Reading a two-helix minibinder against a fungal TRAPP complex subunit, substitution by substitution

The target here is a fungal trafficking protein particle (TRAPP) complex subunit, possibly just one domain of it. TRAPP complexes help tether transport vesicles to membranes. Its sequence is: MVQYTQKRVSGINDLERRLNTLGYRVGVRVLELMVWRAESSSKTPKREIRFLPALMSIHTQVWRAVFGKPADAIEKSVENQDEYMIIDNDPLLERHISVPRDFSTLSCSSFTAGIVEAVLDGLGFPARVTAHNTPTQPYPSRTTILIKLEQSVLEREQVLK

The binder is a 63-residue minibinder, and the starting design reads: DDEEIELLLRALDREGEILERELEEVSRLGPAEARRELKAAIARFFERRAESVARARRARRRR

The predicted pose of the binder on its target:
């Protein structure tokens, strides 16, 4: 009984990991499109770009490139200074995939987290990015993309204040 | 249960291979075409995922 449950959990985690890896590879391509030449005369996302403006750009440009619309919100964690969140109230990919509850976190969320992580890596803001189901009454499929910045990013942002 | 997950893992391998080949072709396109084709490739990937999930669920119900 317990071993059977662990084997199913392990298989679901493997699906999540593979989706995350594919998302990361997609994110590399999304980053290329975001950094595209239309920004050649302006300051591009490099060392001069602060994290919050970059995150704002991600929740619009990345979401538009992948989903055709911007994300719903950005939030900063009150409890953890290194954590930020992108909120998607009605993820379009979840509508296209009708899955059992134990699969719902694997189909879209891990893929989206991979995309965000790759874009952040390429912009110079390495972070651990994970996805969470955070349902509300009006938004039963609400998803939160949690971004936990590496310490080096926090230190750099503090110096630049 | 175990069989369902194995079917989905094998399907994901095939679906991922297709997506990666499509992404390689996107990298050879001009910017406007690349944007359209990237979005299309992602959409096709999730359409194939949805079909794989539906097939795996139908197989489970018939056992």
């Amino acid at each position: 009984m317990v071993q059977y449950t662990q084997k199913r959990v392990s298989g679901i985690n493997d699906l999540e990991r593979r989706l995350n890896t594919l998302g990361y590879r997609v994110g590399v391509r999304v980053l290329e499109l975001m950094v595209w030449r239309a920004e050649s005369s302006s300051k591009t996302p490099k060392r001069e770009i602060r994290f919050l403006p970059a995150l704002m750009s991600i929740h619009t440009q990345v979401w538009r490139a992948v989903f055709g619309k911007p994300a719903d919100a950005i939030e900063k964690s009150v409890e953890n200074q290194d954590e930020y969140m992108i909120i998607d109230n009605d993820p379009l990919l979840e509508r296209h995939i009708s899955v059992p509850r134990d699969f719902s976190t694997l189909s879209c969320s891990s893929f989206t987290a991979g995309i965000v992580e790759a874009v952040l890596d390429g912009l110079g803001f390495p972070a651990r990015v994970t996805a969470h189901n955070t349902p509300t009454q009006p938004y039963p499929s609400r998803t939160t993309i949690l971004i936990k910045l590496e310490q080096s990013v926090l230190e750099r942002e503090q110096v630049l204040k | 249960d175990d069989e369902e997950i194995e079917l989905l893992l094998r399907a994901l391998d095939r679906e991922g291979e297709i997506l990666e080949r499509e992404l390689e072709e996107v990298s050879r396109l001009g910017p406007a075409e690349a944007r359209r084709e990237l979005k299309a490739a992602i959409a096709r990937f999730f359409e194939r995922r949805a079909e794989s999930v539906a097939r795996a669920r139908r197989a489970r119900r018939r056992r």

Everything said here about structure or binding, good or bad, comes from computation; none of it has been measured in a lab.

The starting design is two helices joined by a short turn, lying against a mostly helical face of the target. The middle of that face is greasy: target residues L15, L19, L22, V26, V30, L33, V66, L93 and F111 line it, with I97, V99, P100 and F103 on nearby loops. Arginines sit around and among them, notably R8, R18, R25, R29 and R37. The binder answers with I5, L8, L9, L12 and L23 from helix 1 and L38, I42, F45, F46, A50 and V53 from helix 2. Acidic residues D1, D13 and E20 pair with target R8, R18 and R25. This design is the template until a substitution replaces it.

The first step is L23Y+A50V. With L23Y+A50V in place, predicted binding falls sharply. L23 is on helix 1 and rests on target V26 and R29; as tyrosine it keeps R29 but loses V26. A50, on helix 2, touches I97, and valine there adds H96. The lost greasy contact at V26 may matter, since tyrosine brings a polar hydroxyl, but the two substitutions came together and can't be separated. The template stays as it was.

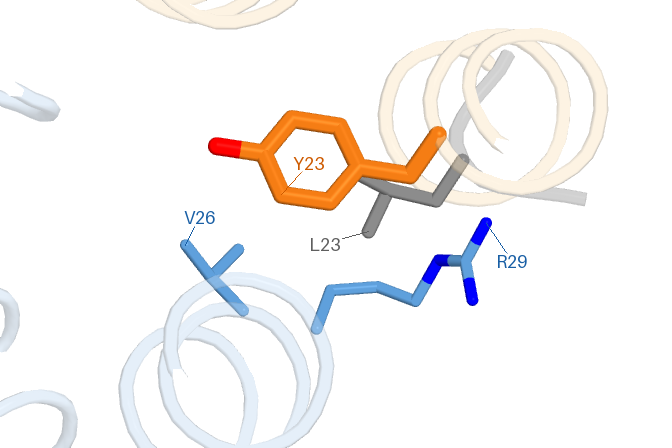
Close-up of L23Y, old side chain gray and new one orange, with target residues V26 and R29 in blue. In every panel, a dashed line is a polar contact in that particular model; the text counts only contacts that most of the models share.

Next is F45W. With F45W, the predicted affinity of the binder for the target drops by a large margin. F45 sits mid-helix 2 and presses on target L19, L22 and F111. The model finds no trustworthy placement for the tryptophan variant, so there are no new contacts to read. One guess is that the larger ring is too big for a space that phenylalanine fills. The template keeps F45.

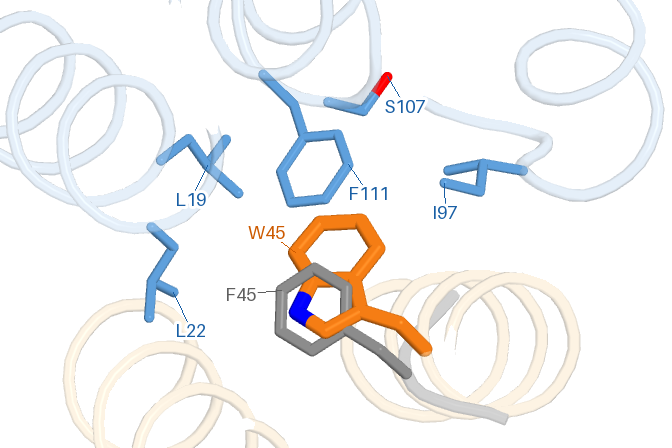
Close-up of F45W, laid onto the earlier design's pose, with target residues L19, L22, I97, S107 and F111.

The following step is D1P, at the very start of the chain. Annotation for D1P: predicted to be affinity-neutral. D1 makes a salt bridge to target R8, and its backbone hydrogen-bonds to R8 as well. Proline gives up both and only grazes Y4. Meanwhile the binder's E4 picks up a salt bridge with R8, which may offset the loss, even though the binder's R60 now brings a like charge near R8. With no predicted gain, D1 stays in the template.

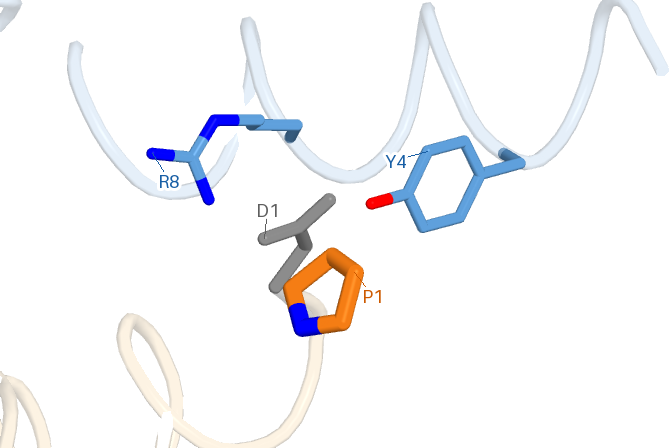
Close-up of D1P with target residues Y4 and R8.

P31E comes next, at the start of helix 2. P31E and its consequence for predicted complex formation with the target: no real difference. P31 makes only slight contact with target L33, and the glutamate shifts that slight contact to R37. Opposite charges could attract here, but no salt bridge is predicted, and I5 loses its contact with F103. A position this close to the edge probably has little to say. P31 is retained.

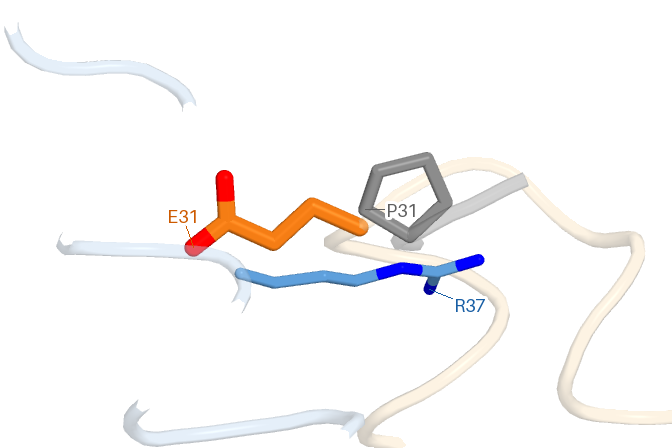
Close-up of P31E with target residue R37.

P31 changes again in the next step, this time with a partner: P31S+L38D. With P31S+L38D in place, predicted binding falls heavily. L38 is on helix 2 and packs against target V30 and L33. Neither new residue gets a dependable predicted position, so contacts can't explain the drop. Aspartate is charged, and putting it among greasy residues is a plausible cause, but no variant tests L38D alone. The template does not change.

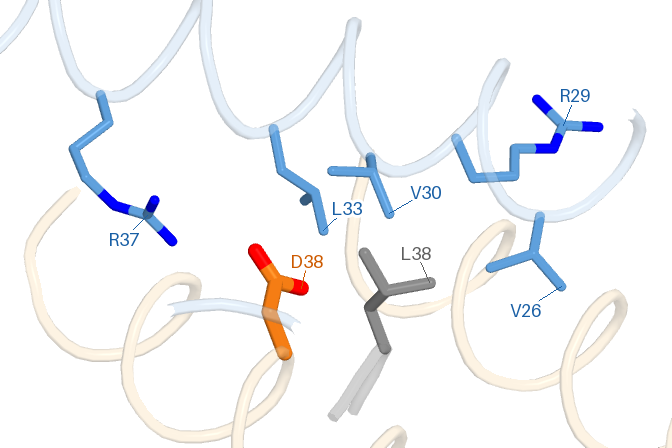
Close-up of L38D with target residues V26, R29, V30, L33 and R37.

Then comes G16Y, on helix 1. With G16Y, the predicted affinity of the binder for the target falls a long way. This one is instructive because the new residue looks busy. G16 only brushes L22, whereas Y16 packs on target L15, R18, L19 and L22, and its side chain hydrogen-bonds to the backbone of L15. The binder's R49 also gains a hydrogen bond to the backbone of L106. But I5 loses G11, L9 loses D14 and L12 loses R18. Going from no side chain to a large one may crowd the helix out of its seat. Glycine remains.

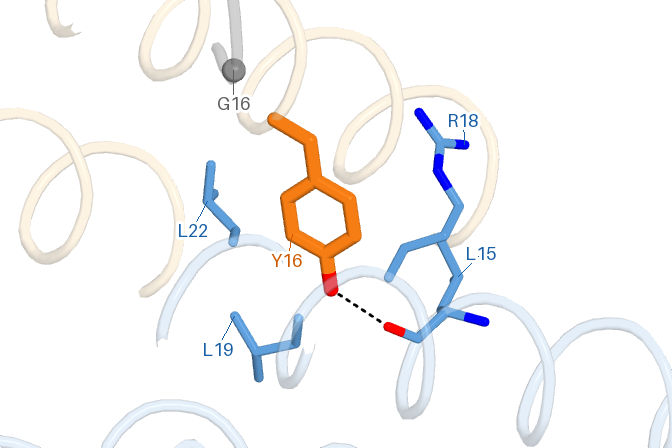
Close-up of G16Y with target residues L15, R18, L19 and L22.

The next step, L38Y+F45L, revisits two helix 2 positions at once. Annotation for L38Y+F45L: predicted to be strongly affinity-reducing. In the template, L38 covers target V30 and L33 while F45 covers L19, L22 and F111. Neither replacement settles into a reliable predicted pose, so there is nothing to compare contact by contact. Leucine is smaller than phenylalanine and tyrosine is more polar than leucine; either could hurt, and the pair doesn't tell us which. Both original residues stay.

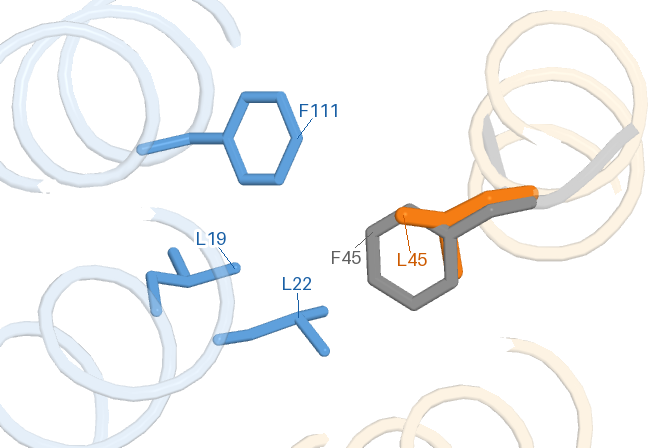
Close-up of F45L with target residues L19, L22 and F111.

L12Y goes back to helix 1. L12Y and its consequence for predicted complex formation with the target: a large loss. L12 packs on target L15, R18 and L19. Tyrosine holds on to L15 and L19 but drops R18, and the effect spreads to helix 2, where L38 loses V30 and F45 loses F111. The likely reason is size: a bulkier side chain may be holding the greasy surfaces slightly apart. L12 is kept.

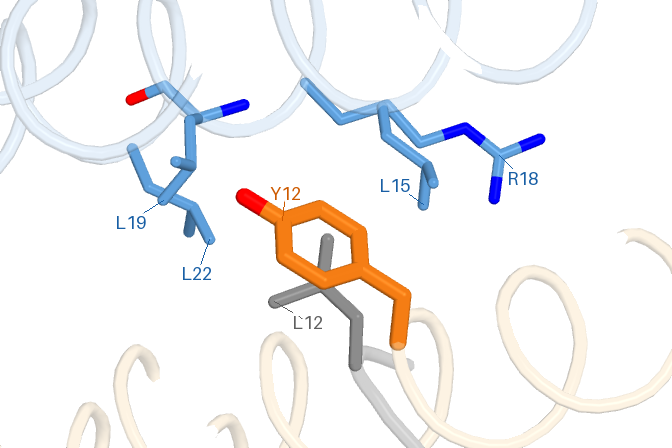
Close-up of L12Y with target residues L15, R18, L19 and L22.

Now F46M, next door to F45. With F46M in place, predicted binding falls, clearly though less drastically than in the step before. F46 reaches target L93, I97, C108 and F111. Methionine is greasy too, but it keeps only L93 and I97, and I5 loses R8 at the other end of the interface. Losing the aromatic ring, and with it the contact to F111, is a reasonable explanation. The template holds on to F46.

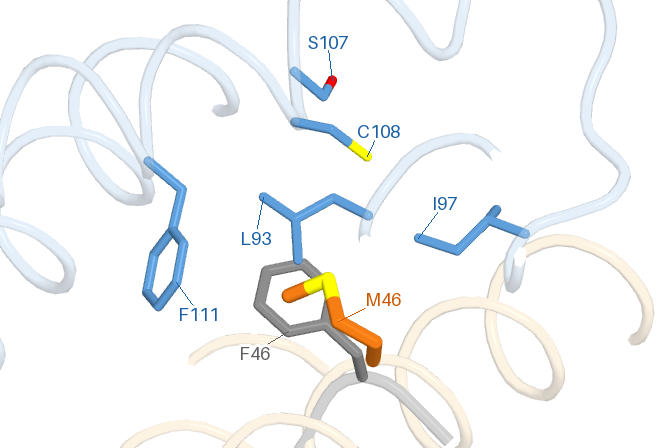
Close-up of F46M with target residues L93, I97, S107, C108 and F111.

P31G tests the start of helix 2 once more, on its own. With P31G, the predicted affinity of the binder for the target stays where it was. The slight touch on L33 disappears and nothing lasting replaces it. Since there was so little contact to lose, a level result makes sense. P31 stays, as there is no predicted reason to swap it.

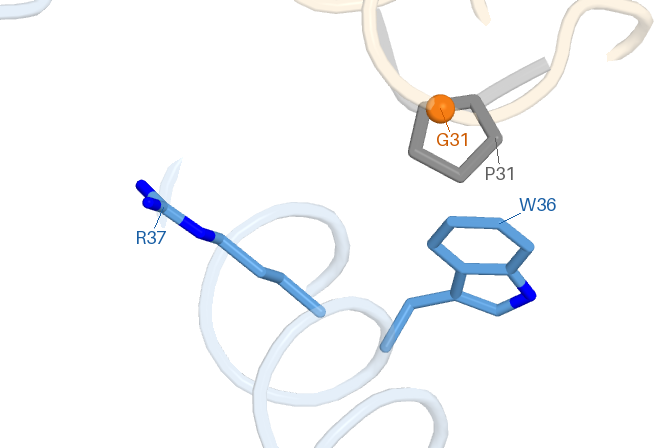
Close-up of P31G with target residues W36 and R37.

The next step is K39P+A56Q, both on helix 2. Annotation for K39P+A56Q: predicted to be affinity-neutral. K39 skims target A65, V66 and G68; proline skims those plus R64 and F67. A56 has no lasting contact before or after. Elsewhere, E4 gains a salt bridge with R8, L19 reaches F111 and L38 reaches A65, while E20 stops packing on L22 and R25. Proline inside a helix is usually a risk, so a level result is a little surprising, and the contacts don't fully account for it. Neither substitution is carried forward.

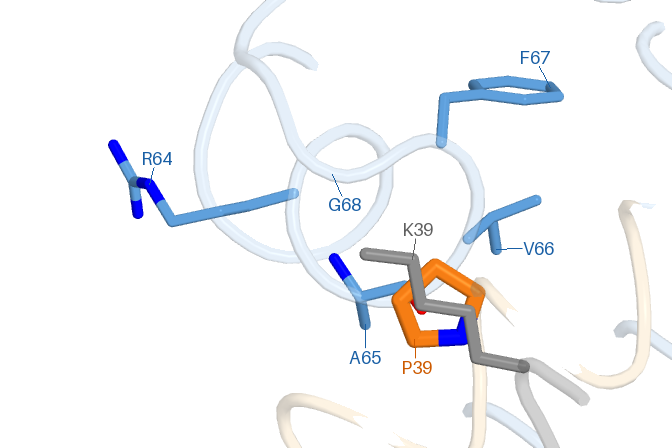
Close-up of K39P with target residues R64, A65, V66, F67 and G68.

E20R reverses a charge on helix 1. E20R and its consequence for predicted complex formation with the target: no real difference. E20 packs on target L22 and R25 and forms a salt bridge with R25. Arginine still packs on R25 but loses L22, and now sets like charge against like. On paper that should cost something. Perhaps this salt bridge contributes little to the predicted binding; the contacts alone don't settle it. E20 remains in the template.

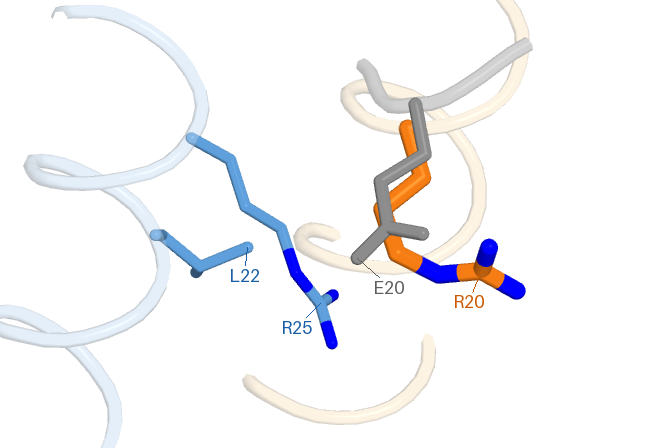
Close-up of E20R with target residues L22 and R25.

The following step joins the two helices' outer ends: E4Y+R57I. With E4Y+R57I in place, predicted binding stays level. E4 only grazes target R8 and F103, while Y4 packs properly on F103. R57 rests on P100, and isoleucine does the same. Against that, L8 loses its own contact with F103, so one residue may simply have taken over another's job. The template is unchanged.

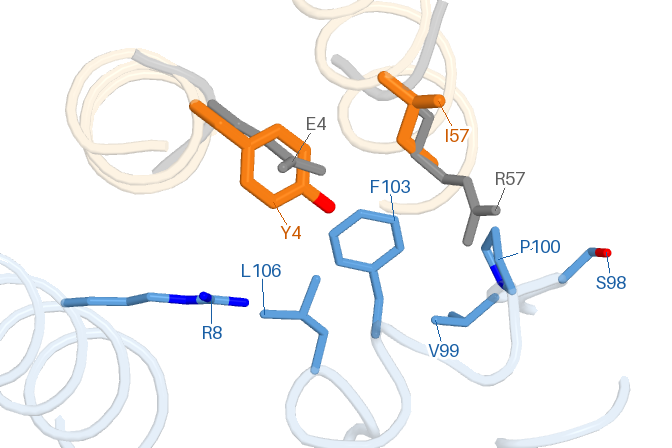
Close-up of R57I and E4Y with target residues R8, S98, V99, P100, F103 and L106.

L8Y is next, on helix 1. With L8Y, the predicted affinity of the binder for the target falls by a clear amount. L8 packs on F103, and tyrosine keeps that while adding L15 and P100. More contact with a worse outcome is not something the contact list explains. The binder's E4 also ends up near target D102, two negative charges side by side, which may be part of the cost. L8 stays.

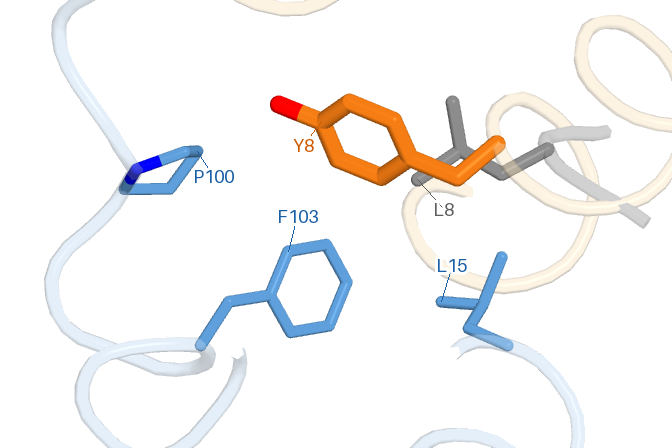
Close-up of L8Y with target residues L15, P100 and F103.

L12I+F45Y changes one central residue on each helix. Annotation for L12I+F45Y: predicted to be strongly affinity-reducing. L12 covers target L15, R18 and L19; F45 covers L19, L22 and F111. The model can't place either new side chain with confidence. Both swaps look mild: isoleucine is as greasy as leucine but shaped differently, and tyrosine is phenylalanine plus a hydroxyl. Which one does the damage is unknown. Both originals are kept.

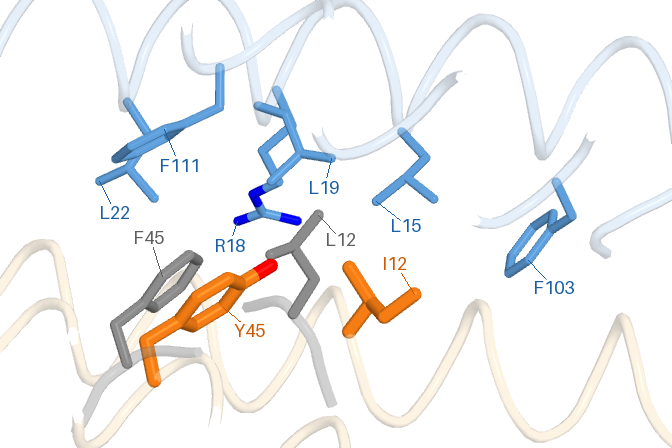
Close-up of L12I and F45Y with target residues L15, R18, L19, L22, F103 and F111.

F46Y returns to F46, this time keeping the ring. F46Y and its consequence for predicted complex formation with the target: a clear loss. Tyrosine still packs on L93, C108 and F111 and adds F67, but gives up I97. Since the aromatic contacts largely survive, the added hydroxyl in greasy surroundings is the likelier problem. F46 stays in the template.

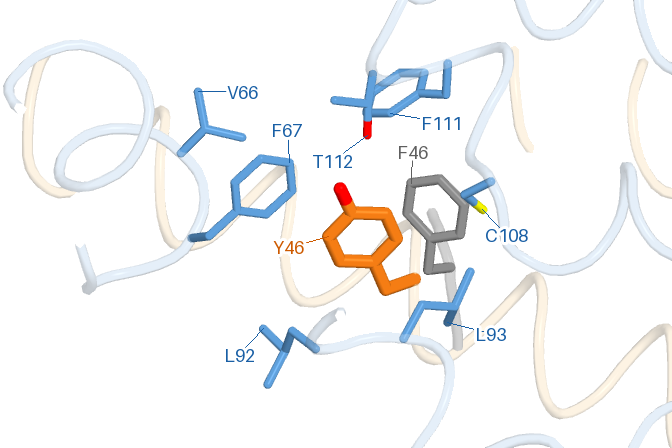
Close-up of F46Y with target residues V66, F67, L92, L93, C108, F111 and T112.

The next step is L9H+K39R, one substitution on each helix. With L9H+K39R in place, predicted binding rises clearly. L9 packs on target D14, L15 and R18. H9 keeps D14 and L15, and its side chain hydrogen-bonds both to R18 and to the backbone of G11; its own backbone also hydrogen-bonds to R18. R39 packs on V66 and G68, and its side chain hydrogen-bonds to the backbone of R64. E4 gains a salt bridge with R8, though R60 brings a like charge near it, I5 loses F103 and F46 loses I97. The new polar contacts probably help, but the credit can't be divided between the two. Both are carried forward, so the template now has H9 and R39.

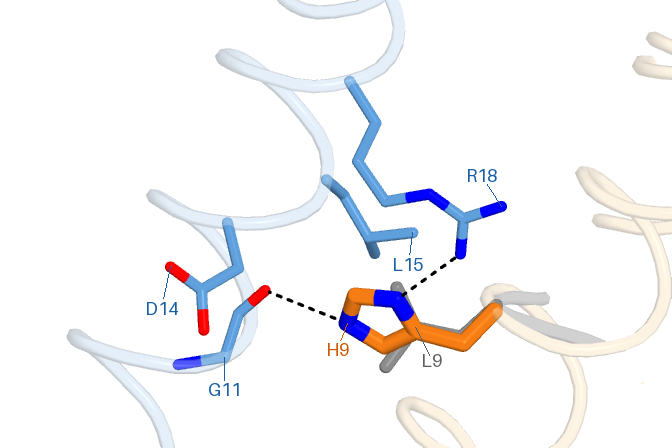
Close-up of L9H with target residues G11, D14, L15 and R18.

On this new template, the step is A34R+V53I, both on helix 2. With A34R+V53I, the predicted affinity of the binder for the target stays where it was. A34 barely meets L33, while R34 packs on L33 and W36. V53 sits on V99, and isoleucine moves to F103 instead. R49 loses its contact with L19. Contacts are gained and lost in similar measure, which may be why nothing shifts. The template keeps A34 and V53.

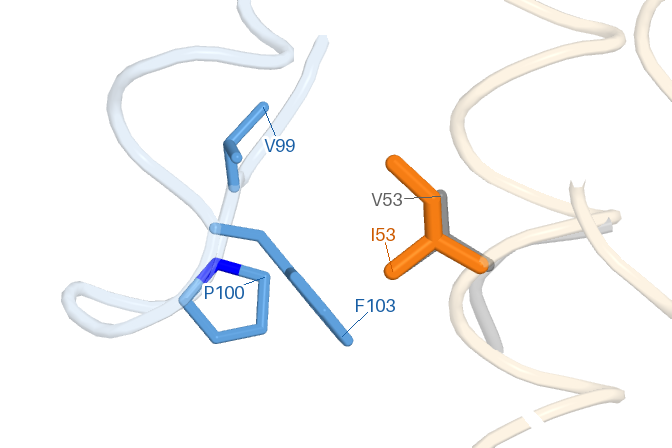
Close-up of V53I with target residues V99, P100 and F103.

Next is I42F, in the middle of helix 2. Annotation for I42F: predicted to be affinity-enhancing, by a clear margin. I42 packs on target V26, V66 and F111; phenylalanine keeps all three and adds V30. Next to it, F46 gains V66 and F67 but loses C108, and the binder's V26 reaches target L33. L38 loses V30 and F45 loses L19. A larger greasy side chain probably fills this stretch better than isoleucine does. I42F is carried forward.

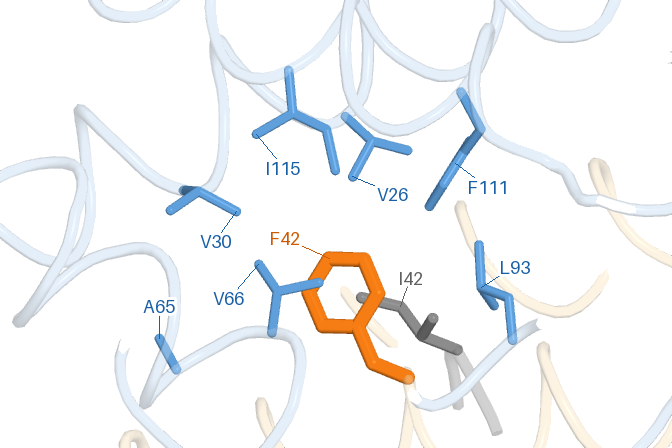
Close-up of I42F with target residues V26, V30, A65, V66, L93, F111 and I115.

That makes the best design the starting one plus L9H, K39R and I42F. It is predicted to bind far better than the start, and its modelled interface is confident. Its sequence is: DDEEIELLHRALDREGEILERELEEVSRLGPAEARRELRAAFARFFERRAESVARARRARRRR

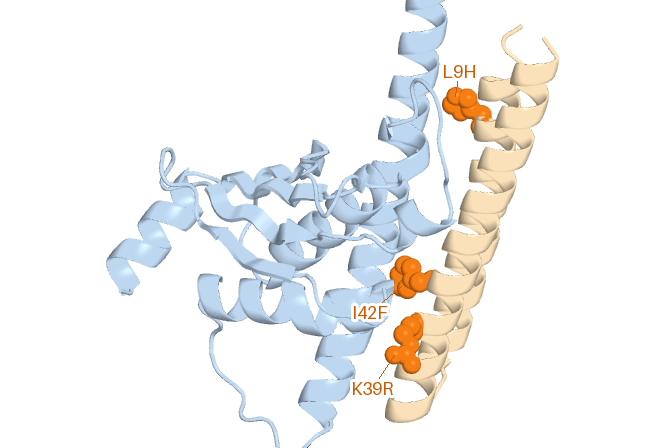
The whole final complex, target pale blue and binder pale orange, with the side chains that differ from the start as orange spheres.

So what does this target want from a binder? The predictions favor a greasy core held by both helices. On helix 2, position 42 favors phenylalanine over isoleucine, against target V26, V30, V66 and F111. Position 46 favors phenylalanine over both methionine and tyrosine, so it seems to want a ring without a hydroxyl. Position 45 also favors phenylalanine: tryptophan alone is predicted to be much worse, while leucine and tyrosine failed only alongside other changes. L38 is best left greasy, though aspartate and tyrosine there were never tested alone.

On helix 1, leucine is favored at 8 and 12 over tyrosine, and probably at 23, where tyrosine came with a second change. Glycine at 16 looks worth keeping, because a large side chain there is predicted to be costly even while making contacts of its own. Position 9 is where polarity seems welcome: histidine can reach R18 and the backbone of G11, although its benefit was seen only together with arginine at 39.

The edges are more forgiving. Positions 1, 20 and 31 tolerate the single changes tried, even where a salt bridge is lost, so the target's arginines look like a poor place to expect large gains from charge alone. The things to avoid, as far as these predictions go, are extra bulk or hydroxyls in the greasy core, and judging a substitution by how many contacts it adds.